# Side-chain requirements for a minibinder against a DUF424 family protein

This site on a DUF424 family protein from Desulfurococcaceae posed a mixed chemical problem. A binder had to cover nonpolar side chains while satisfying exposed backbone groups and accommodating nearby charges.

Target sequence: MEENGGRKTPAGLEYVSIRFSNDEVVVSVCDEEVLGRVLVDPEKGIRYVVDPLFYKGELKSVEEALEILSTATTGNLVGDRIVKAAVEKGIIHPDAVLVVENVPIAFFAII

Starting minibinder, 94 residues: GKTERVRIELPGGLVYDLNFTFEDTPRGRELVEEIIEAVRKDGKSAKDAMEAIKKVSKKFGAKLKVFLKQDPDPKNPEPVFFIYIPPLSEKPNN

The predicted pose of the binder on its target:
């Protein structure tokens, strides 16, 4: 079924940002549709910004994003599509997922 | 593998929930215990705890996969770590 608003969310793409800092390869991935969102849970005092400065990179398929995440020493993931796929691939531990406004957020590090 | 959960309370109300997955061998147990002590000693924040764990992993020549779930709510600042320790070889000669 086509989404309302035409073609703004084609085929489940992921923004992928790669940064190098010291010995680290920091990969930040978010589902295209969550970029720039401010996720809030007032009861817990949570305010999480899917900041384009950290997340807006090249658009890639989920599979390409997972391959890049597999090379990362630090990974930041936001969105149902990428987090679900990462859990299925064993990149993210399912119990380490924080959910805000039904958007999953995950983090890993290789140390 | 074996899983173990360790809760560490520090002065000032900071609490760490460490969840280890590892092979229950003497060397795996030693690494777990050193991580616990490093977090207790140097874990003044989630960032400092991560650095402390990294120092121990380097000492053992191990690459750990670590997941961090941190609730940003300052009223309940209990960082949760999931620490995956791969199978370890015999101790290196020192």
């Amino acid at each position: 079924m086509e989404e309302n608003g035409g073609r703004k969310t084609p085929a489940g793409l992921e923004y992928v940002s790669i940064r190098f800092s010291n010995d680290e390869v920091v990969v930040s991935v978010c589902d295209e549709e969550v970029l720039g969102r401010v996720l809030v849970d007032p009861e817990k005092g949570i305010r999480y910004v899917v900041d384009p400065l950290f997340y807006k990179g090249e658009l890639k398929s989920v599979e390409e994003a997972l391959e890049i995440l597999s090379t990362a020493t630090t990974g930041n993931l936001v969105g149902d599509r990428i987090v679900k796929a990462a859990v299925e691939k064993g990149i993210i531990h399912p119990d380490a997922v924080l959910v805000v406004e039904n958007v999953p957020i995950a983090f890993f590090a290789i140390i | 593998g074996k899983t173990e959960r360790v809760r560490i309370e520090l002065p000032g109300g900071l609490v760490y929930d460490l969840n280890f997955t590892f092979e229950d061998t003497p060397r795996g147990r030693e690494l777990v215990e050193e991580i616990i002590e490093a977090v207790r000693k140097d874990g003044k924040s989630a960032k400092d705890a991560m650095e402390a764990i990294k120092k121990v992993s380097k000492k053992f020549g191990a690459k750990l996969k670590v997941f961090l779930k941190q609730d940003p709510d300052p009223k309940n600042p209990e960082p949760v770590f999931f620490i995956y320790i791969p199978p370890l070889s015999e101790k290196p000669n020192n």

All structures and binding outcomes described here were predicted computationally, not measured. In the starting model, binder strand 3 paired with the target's C-terminal strand, supported by helix 2 and strand 4. Each mutant was made from, and compared with, the best design up to that point, called the reference. Residues belong to the binder unless marked as the target's.

## 1. p.Lys65Leu + p.Phe67Glu

In strand 3, Lys65 hydrogen-bonded to the backbone of target Ile91 and lay against target Phe108 and Ile110, while Phe67 covered target Ile92, His93, Ala96 and Phe108. The predicted verdict was far worse binding. No reliable complex emerged. Leucine could not supply the hydrogen bond, and glutamate probably suited the largely nonpolar patch poorly.

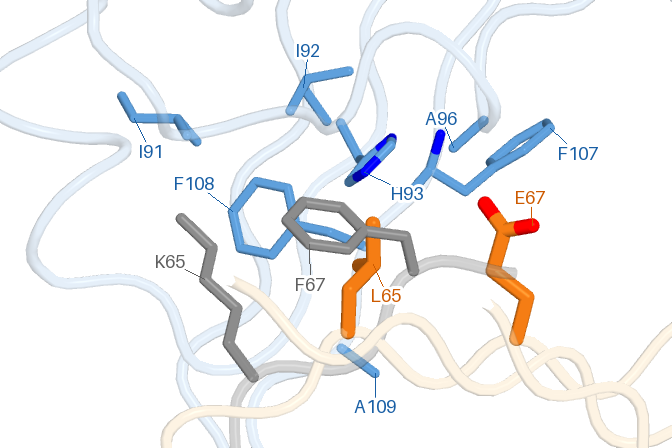
p.Lys65Leu + p.Phe67Glu, with old side chains in gray, new ones in orange, and target residues including Ile91, His93 and Phe108 in blue. Each close-up shows one of several predicted models, with close polar atoms joined by dashes; the text follows the consensus of the predictions, so the two can differ.

## 2. p.Ser57Leu + p.Lys65Gln

Ser57 in helix 2 hydrogen-bonded to the target backbone at Ile111, as Lys65 did at target Ile91. These mutations greatly weakened predicted binding. The binder could not be placed with confidence, possibly because leucine replaced a small hydroxyl with bulk and glutamine lacked lysine's reach.

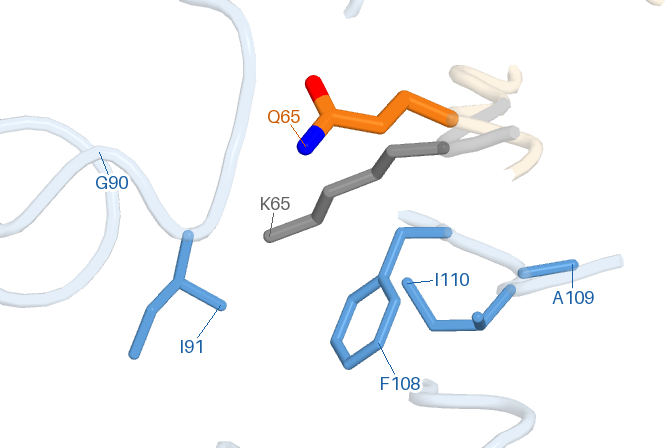
p.Lys65Gln, superimposed on the earlier complex, near target Ile91, Phe108 and Ile110.

## 3. p.Asp71Ile + p.Pro79Ala

Asp71 in strand 3 grazed target Ile46, and Pro79 in strand 4 had no persistent target contact. The pair was judged a large gain for predicted binding and became the reference. Neither new side chain steadily engaged the target, but Lys69 gained a hydrogen bond to the backbone of target Asp95, and Asp73 paired its backbone with target Lys44. The benefit was probably indirect, since both replacements suit a strand better than the original residues.

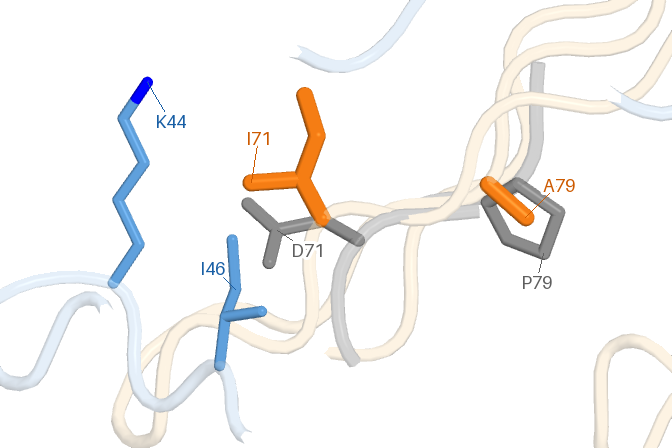
p.Asp71Ile + p.Pro79Ala with target Lys44 and Ile46.

## 4. p.Ser57Leu + p.Asp73Trp

Ser57 bonded to target Ile111, and loop residue Asp73 made the new backbone link to target Lys44. If these mutations were introduced, binding was expected to weaken sharply. No dependable bound arrangement was found. Both mutants containing Leu57 behaved this way, suggesting crowding at the target's C terminus, although neither isolated it.

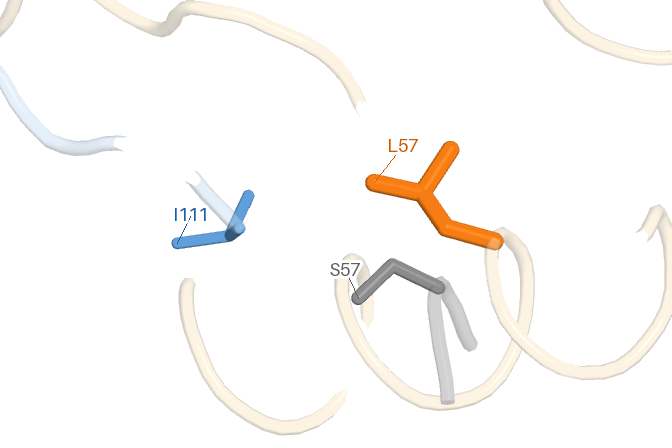
p.Ser57Leu beside target Ile111.

## 5. p.Leu64Gly + p.Phe82Glu

Leu64 in strand 3 shared a backbone hydrogen bond with target Ile111, and Phe82 in strand 4 rested on target His93, Asp95 and Ala96. These mutations within the binding region strongly disfavored predicted binding. The binder's position became uncertain. Glycine may have loosened the strand, and glutamate may have been repelled by target Asp95.

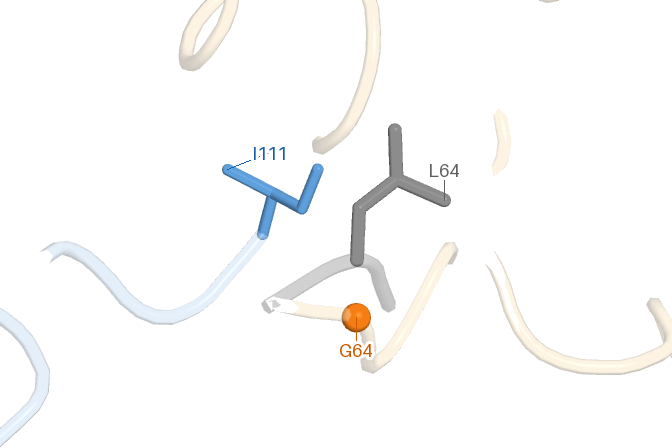
p.Leu64Gly beside target Ile111.

## 6. p.Ala62Ser + p.Pro72Ala

Both positions lay in loops, with Ala62 brushing target Ile111 and Pro72 resting against target Ile46. The computed verdict was worse binding. Ser62 remained peripheral, Ala72 only skimmed target Lys44 through Ile46, and Asp73 lost its bond to target Lys44. The proline ring had probably held this loop in place.

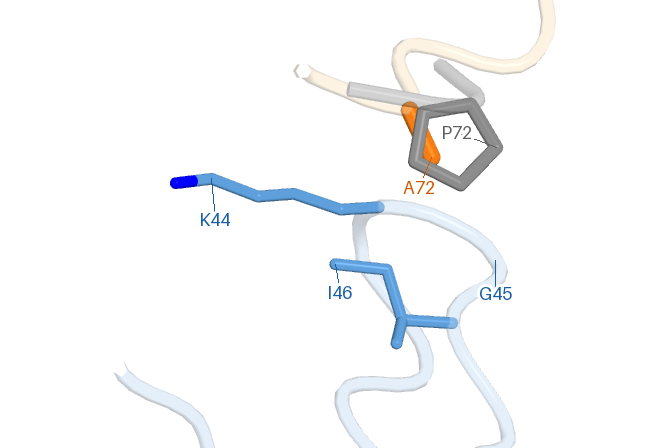
p.Pro72Ala with target Lys44, Gly45 and Ile46.

## 7. p.Lys69Leu + p.Pro72Ala

Lys69 in strand 3 bonded to the backbone of target Asp95 and contacted target Ala96 and Leu98, while Pro72 met target Ile46. The pair greatly weakened modelled binding. Leu69 retained only target Leu98, and the loop lost the same contacts as in mutant 6. The larger decline here suggested an added cost from removing the lysine's amino group.

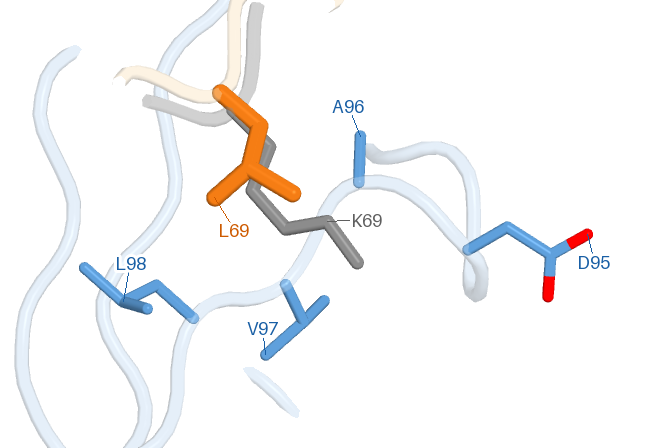
p.Lys69Leu with target Asp95 through Leu98.

## 8. p.Lys69His + p.Phe82Tyr

Lys69 and Phe82 converged on target Asp95 and Ala96, with Phe82 also reaching target His93. The predictions read as a large loss for binding. His69 bonded to the backbone of target Ala96 instead, while Tyr82 bonded to that of target Asp95 but left target His93. Ile71 gained contact with target Lys44, and Phe67 lost target Ile91. The rearranged hydrogen bonds apparently did not compensate for the original fit.

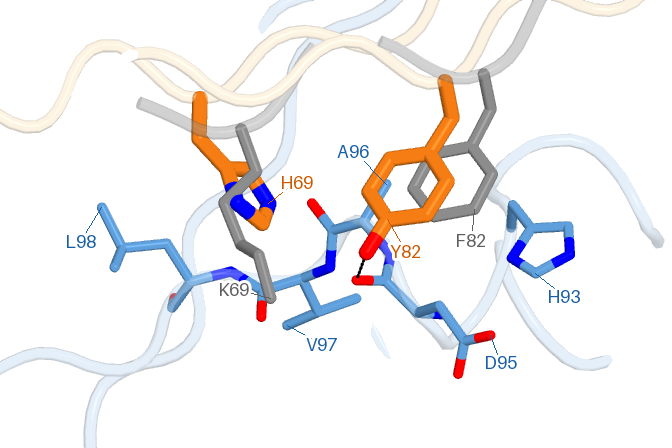
p.Lys69His + p.Phe82Tyr with target His93, Asp95, Ala96 and Leu98.

## 9. p.Leu64Gln + p.Gln70His

Leu64 paired with the backbone of target Ile111, and Gln70, further along strand 3, lightly touched target Leu98. With both replaced, binding was expected to fall steeply. Gln64 lost the pairing and only grazed target Ile111, and His70 had no lasting contact. The leucine side chain may have helped position its own backbone.

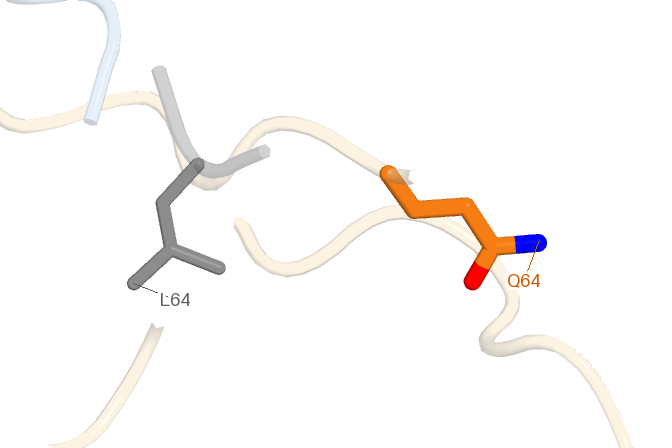
p.Leu64Gln, with the old binder superimposed on the new complex and no target residue near enough to draw.

## 10. p.Lys54Trp + p.Pro74Gln

Lys54 in helix 2 formed a salt bridge with target Glu24 and leaned on target Ile111, while loop residue Pro74 skirted target Glu43 through Gly45. These interface mutations disfavored predicted binding. Trp54 kept the nonpolar contact without the salt bridge, Gln74 made no steady contact, and Asp73 lost its bond to target Lys44. Lost charge pairing and a looser loop were both plausible causes.

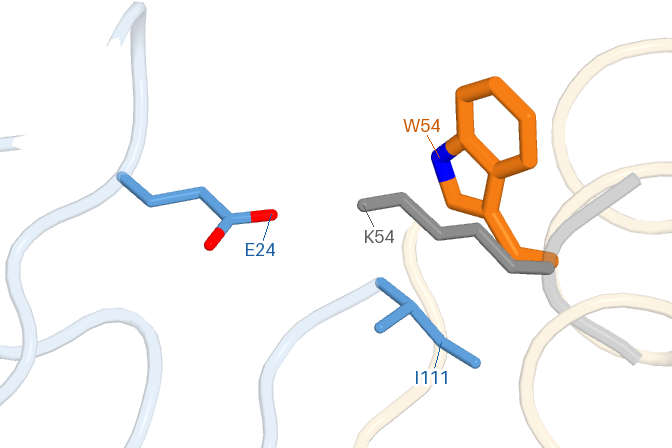
p.Lys54Trp with target Glu24 and Ile111.

## 11. p.Lys69His + p.Pro72Asp

Lys69 reached the backbone of target Asp95, and Pro72 sat against target Ile46. The prediction came out far worse. His69 again bonded to target Ala96, and Asp72 only brushed target Lys44 and Gly45. Phe67 lost target Ile91 and Phe82 lost target His93, suggesting that the disturbance spread to the aromatic contacts.

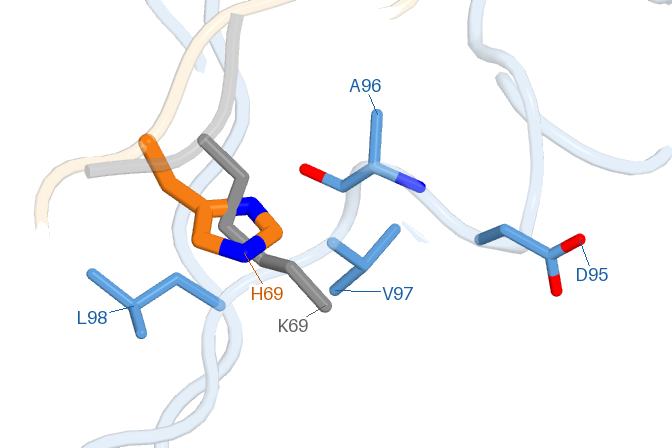
p.Lys69His with target Asp95 through Leu98.

## 12. p.Lys65Leu + p.Lys69Arg

These lysines donated hydrogen bonds to the target backbone at Ile91 and Asp95, respectively. Replacing them severely weakened predicted binding. Arg69 preserved its bond and contacted target Ala96 through Leu98, whereas Leu65 lost its bond and scarcely reached target Phe108 through Ile110. Position 65 was therefore the likelier cause, although arginine was not tested alone.

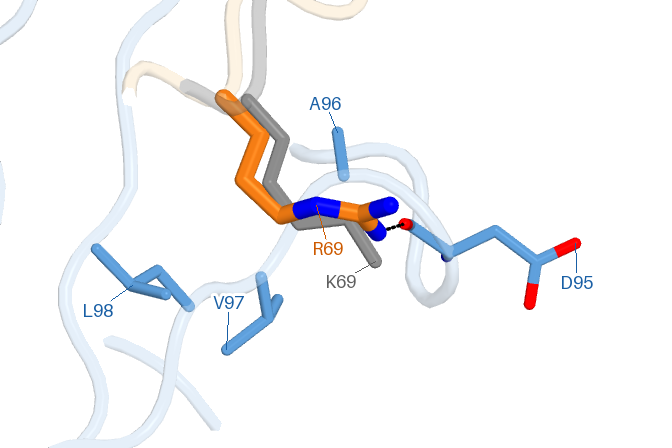
p.Lys69Arg with target Asp95 through Leu98.

## 13. p.Ala62Leu + p.Leu64Glu

Ala62 grazed target Ile111, the backbone partner of Leu64. This pair amounted to a large predicted loss for binding. No trustworthy complex remained to explain it, although added bulk or a negative charge near the target's C terminus could have disrupted strand pairing.

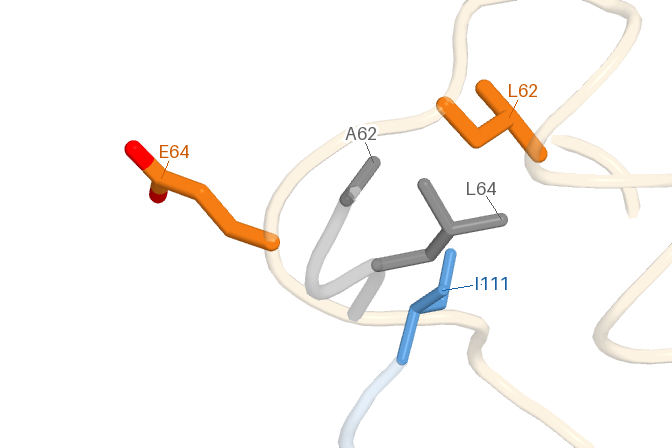
p.Ala62Leu + p.Leu64Glu beside target Ile111.

## 14. p.Leu64Gly + p.Asp73Glu

Leu64 and Asp73 made backbone hydrogen bonds with target Ile111 and Lys44, respectively. If both were mutated, binding was predicted to weaken greatly. Gly64 kept its bond, but Glu73 merely brushed target Gly45. Ser57 exchanged its hydrogen bond to target Ile111 for simple contact, and Phe82 left target His93. These losses apparently outweighed new contact between Met50 and target Ala109 and backbone pairing between Leu68 and target Phe107.

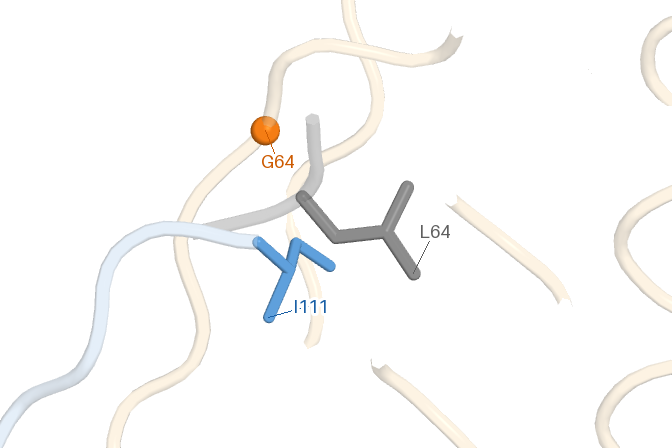
p.Leu64Gly with target Ile111.

## 15. p.Lys69Leu + p.Phe82Lys

Lys69 hydrogen-bonded to the target loop around Asp95, which Phe82 also covered. Mutating this part of the binding region strongly disfavored modelled binding. No clear binding orientation emerged, plausibly because the loop lost both its hydrogen-bond donor and its aromatic cover.

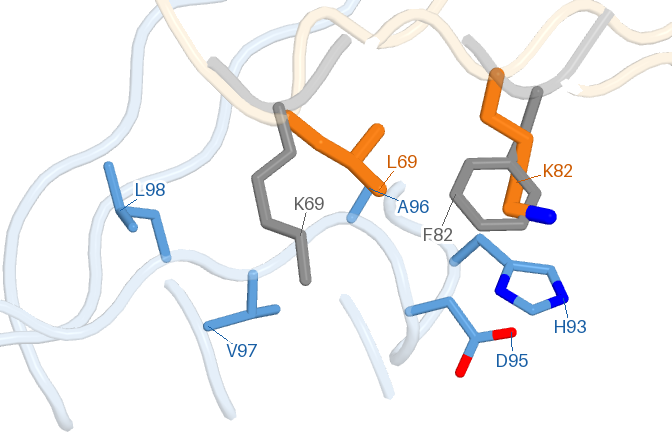
p.Lys69Leu + p.Phe82Lys with target His93, Asp95, Ala96 and Leu98.

## 16. p.Pro72Tyr + p.Lys91Pro

Pro72 contacted target Ile46, whereas Lys91, in the binder's tail, had no stable target partner. The predicted result was worse binding. Pro91 stayed unengaged, and Tyr72 only skimmed target Lys44 through Ile46. Small, acidic and aromatic replacements had all loosened this contact, suggesting that proline's shape mattered more than size.

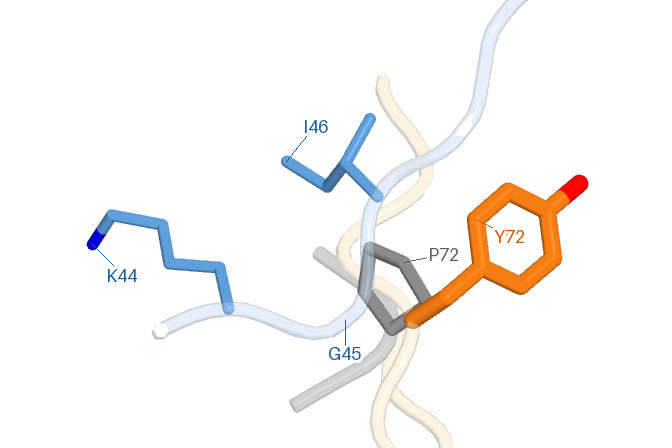
p.Pro72Tyr with target Lys44, Gly45 and Ile46.

## 17. p.Leu10Lys + p.Gln70Glu

Leu10 in strand 1 made no sustained target contact, and Gln70 grazed target Leu98. The pair improved predicted binding and became the reference. Lys10 and Glu70 remained equally peripheral, but Ile71 and Asp73 now settled against target Lys44. A small shift of the strand and loop was possible, though the contacts did not reveal which mutation helped or how.

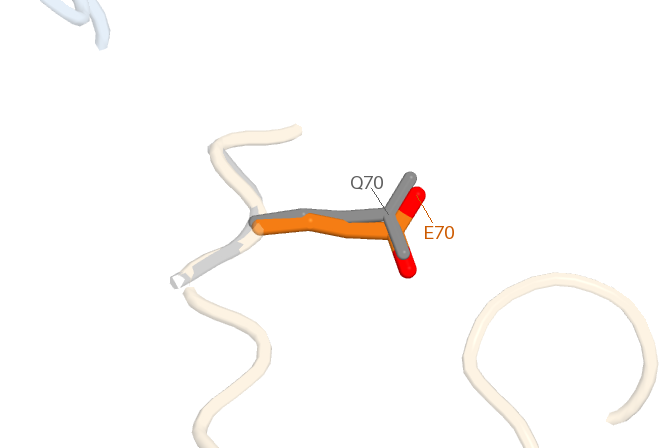
p.Gln70Glu, with no target residue close enough to draw.

## 18. p.Lys65Thr + p.Glu70Pro

Lys65 linked the backbone of target Ile91 with target Phe108 and Ile110, while Glu70 lightly touched target Leu98. The pair was assessed as a large loss for predicted binding. Thr65 retained only target Ile110, and Pro70 stayed marginal. Although Leu64 gained packing against target Ile111, Phe67 lost target Ala96, and Lys69 lost target Asp95 and Leu98. Threonine was probably too short, and proline may have distorted the strand.

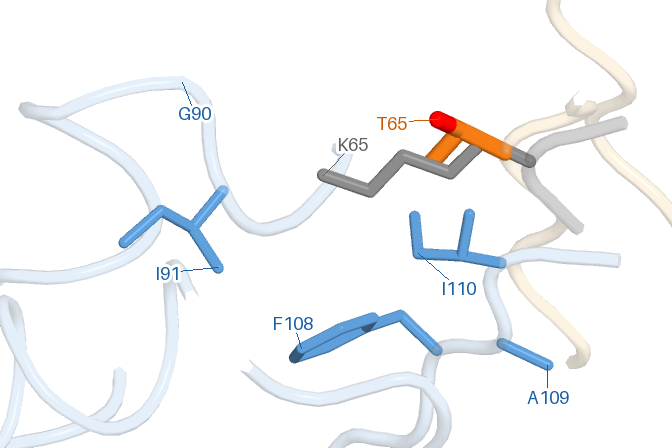
p.Lys65Thr with target Ile91, Phe108 and Ile110.

## 19. p.Val66Ile + p.Phe67Ile

Val66 paired with the backbone of target Ala109 and contacted target Ile111, while Phe67 covered target Ile91, Ile92, His93, Ala96 and Phe108. With these mutations introduced, binding was expected to stay about the same, and the reference was retained. Ile66 preserved valine's contacts, while Ile67 kept target Ile92, His93 and Ala96. Tyr84 lost its hydrogen bond and packing with target His93, but new backbone pairing between Leu68 and target Phe107 may have offset the losses.

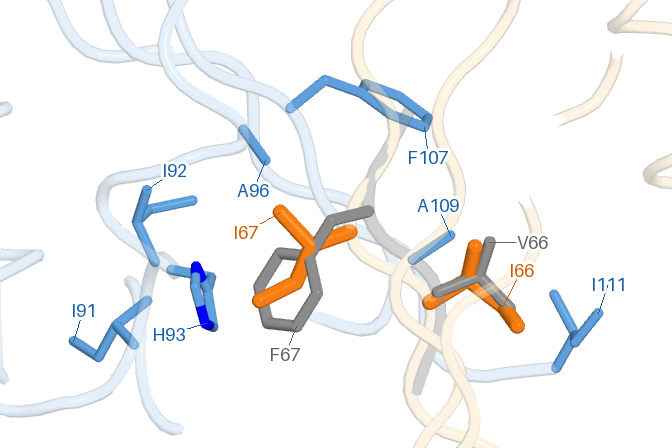
p.Val66Ile + p.Phe67Ile with target residues including Ile92, His93, Ala96, Ala109 and Ile111.

## Final design and preferences of the site

Mutant 17 was the best design, with far better predicted binding than the start. It carried p.Leu10Lys + p.Gln70Glu + p.Asp71Ile + p.Pro79Ala.

Final sequence: GKTERVRIEKPGGLVYDLNFTFEDTPRGRELVEEIIEAVRKDGKSAKDAMEAIKKVSKKFGAKLKVFLKEIPDPKNPEAVFFIYIPPLSEKPNN

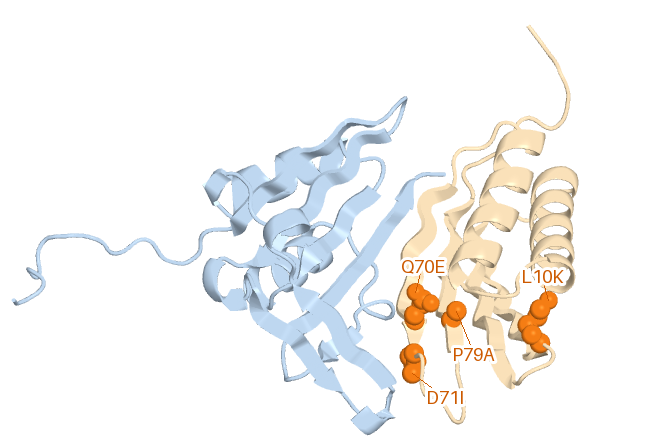
The final complex, with the target in pale blue, the binder in pale orange and side chains that differ from the start as orange spheres.

Because mutations came in pairs, preferences at single positions remained inferences. The predictions favored an intact strand 3, with Leu64 and Val66 pairing with the target backbone at Ile111 and Ala109, and Leu68 against target Phe107. They favored lysines at 65 and 69, whose long chains covered nonpolar surface while their tips reached backbone carbonyls. Hydrophobic side chains at 67 and 82 suited the patch around target His93 and Ala96, and isoleucines were tolerated together at 66 and 67.

At the edges, the predictions favored a positive charge at 54 facing target Glu24, a small hydroxyl at 57, and Pro72 and Asp73 against target Lys44 through Ile46. They disfavored pairs that put charge at 67 or 82, bulk at 57, glycine or polar residues at 64, or proline at 70. The predicted gains came from keeping the central contacts and changing positions that scarcely met the target.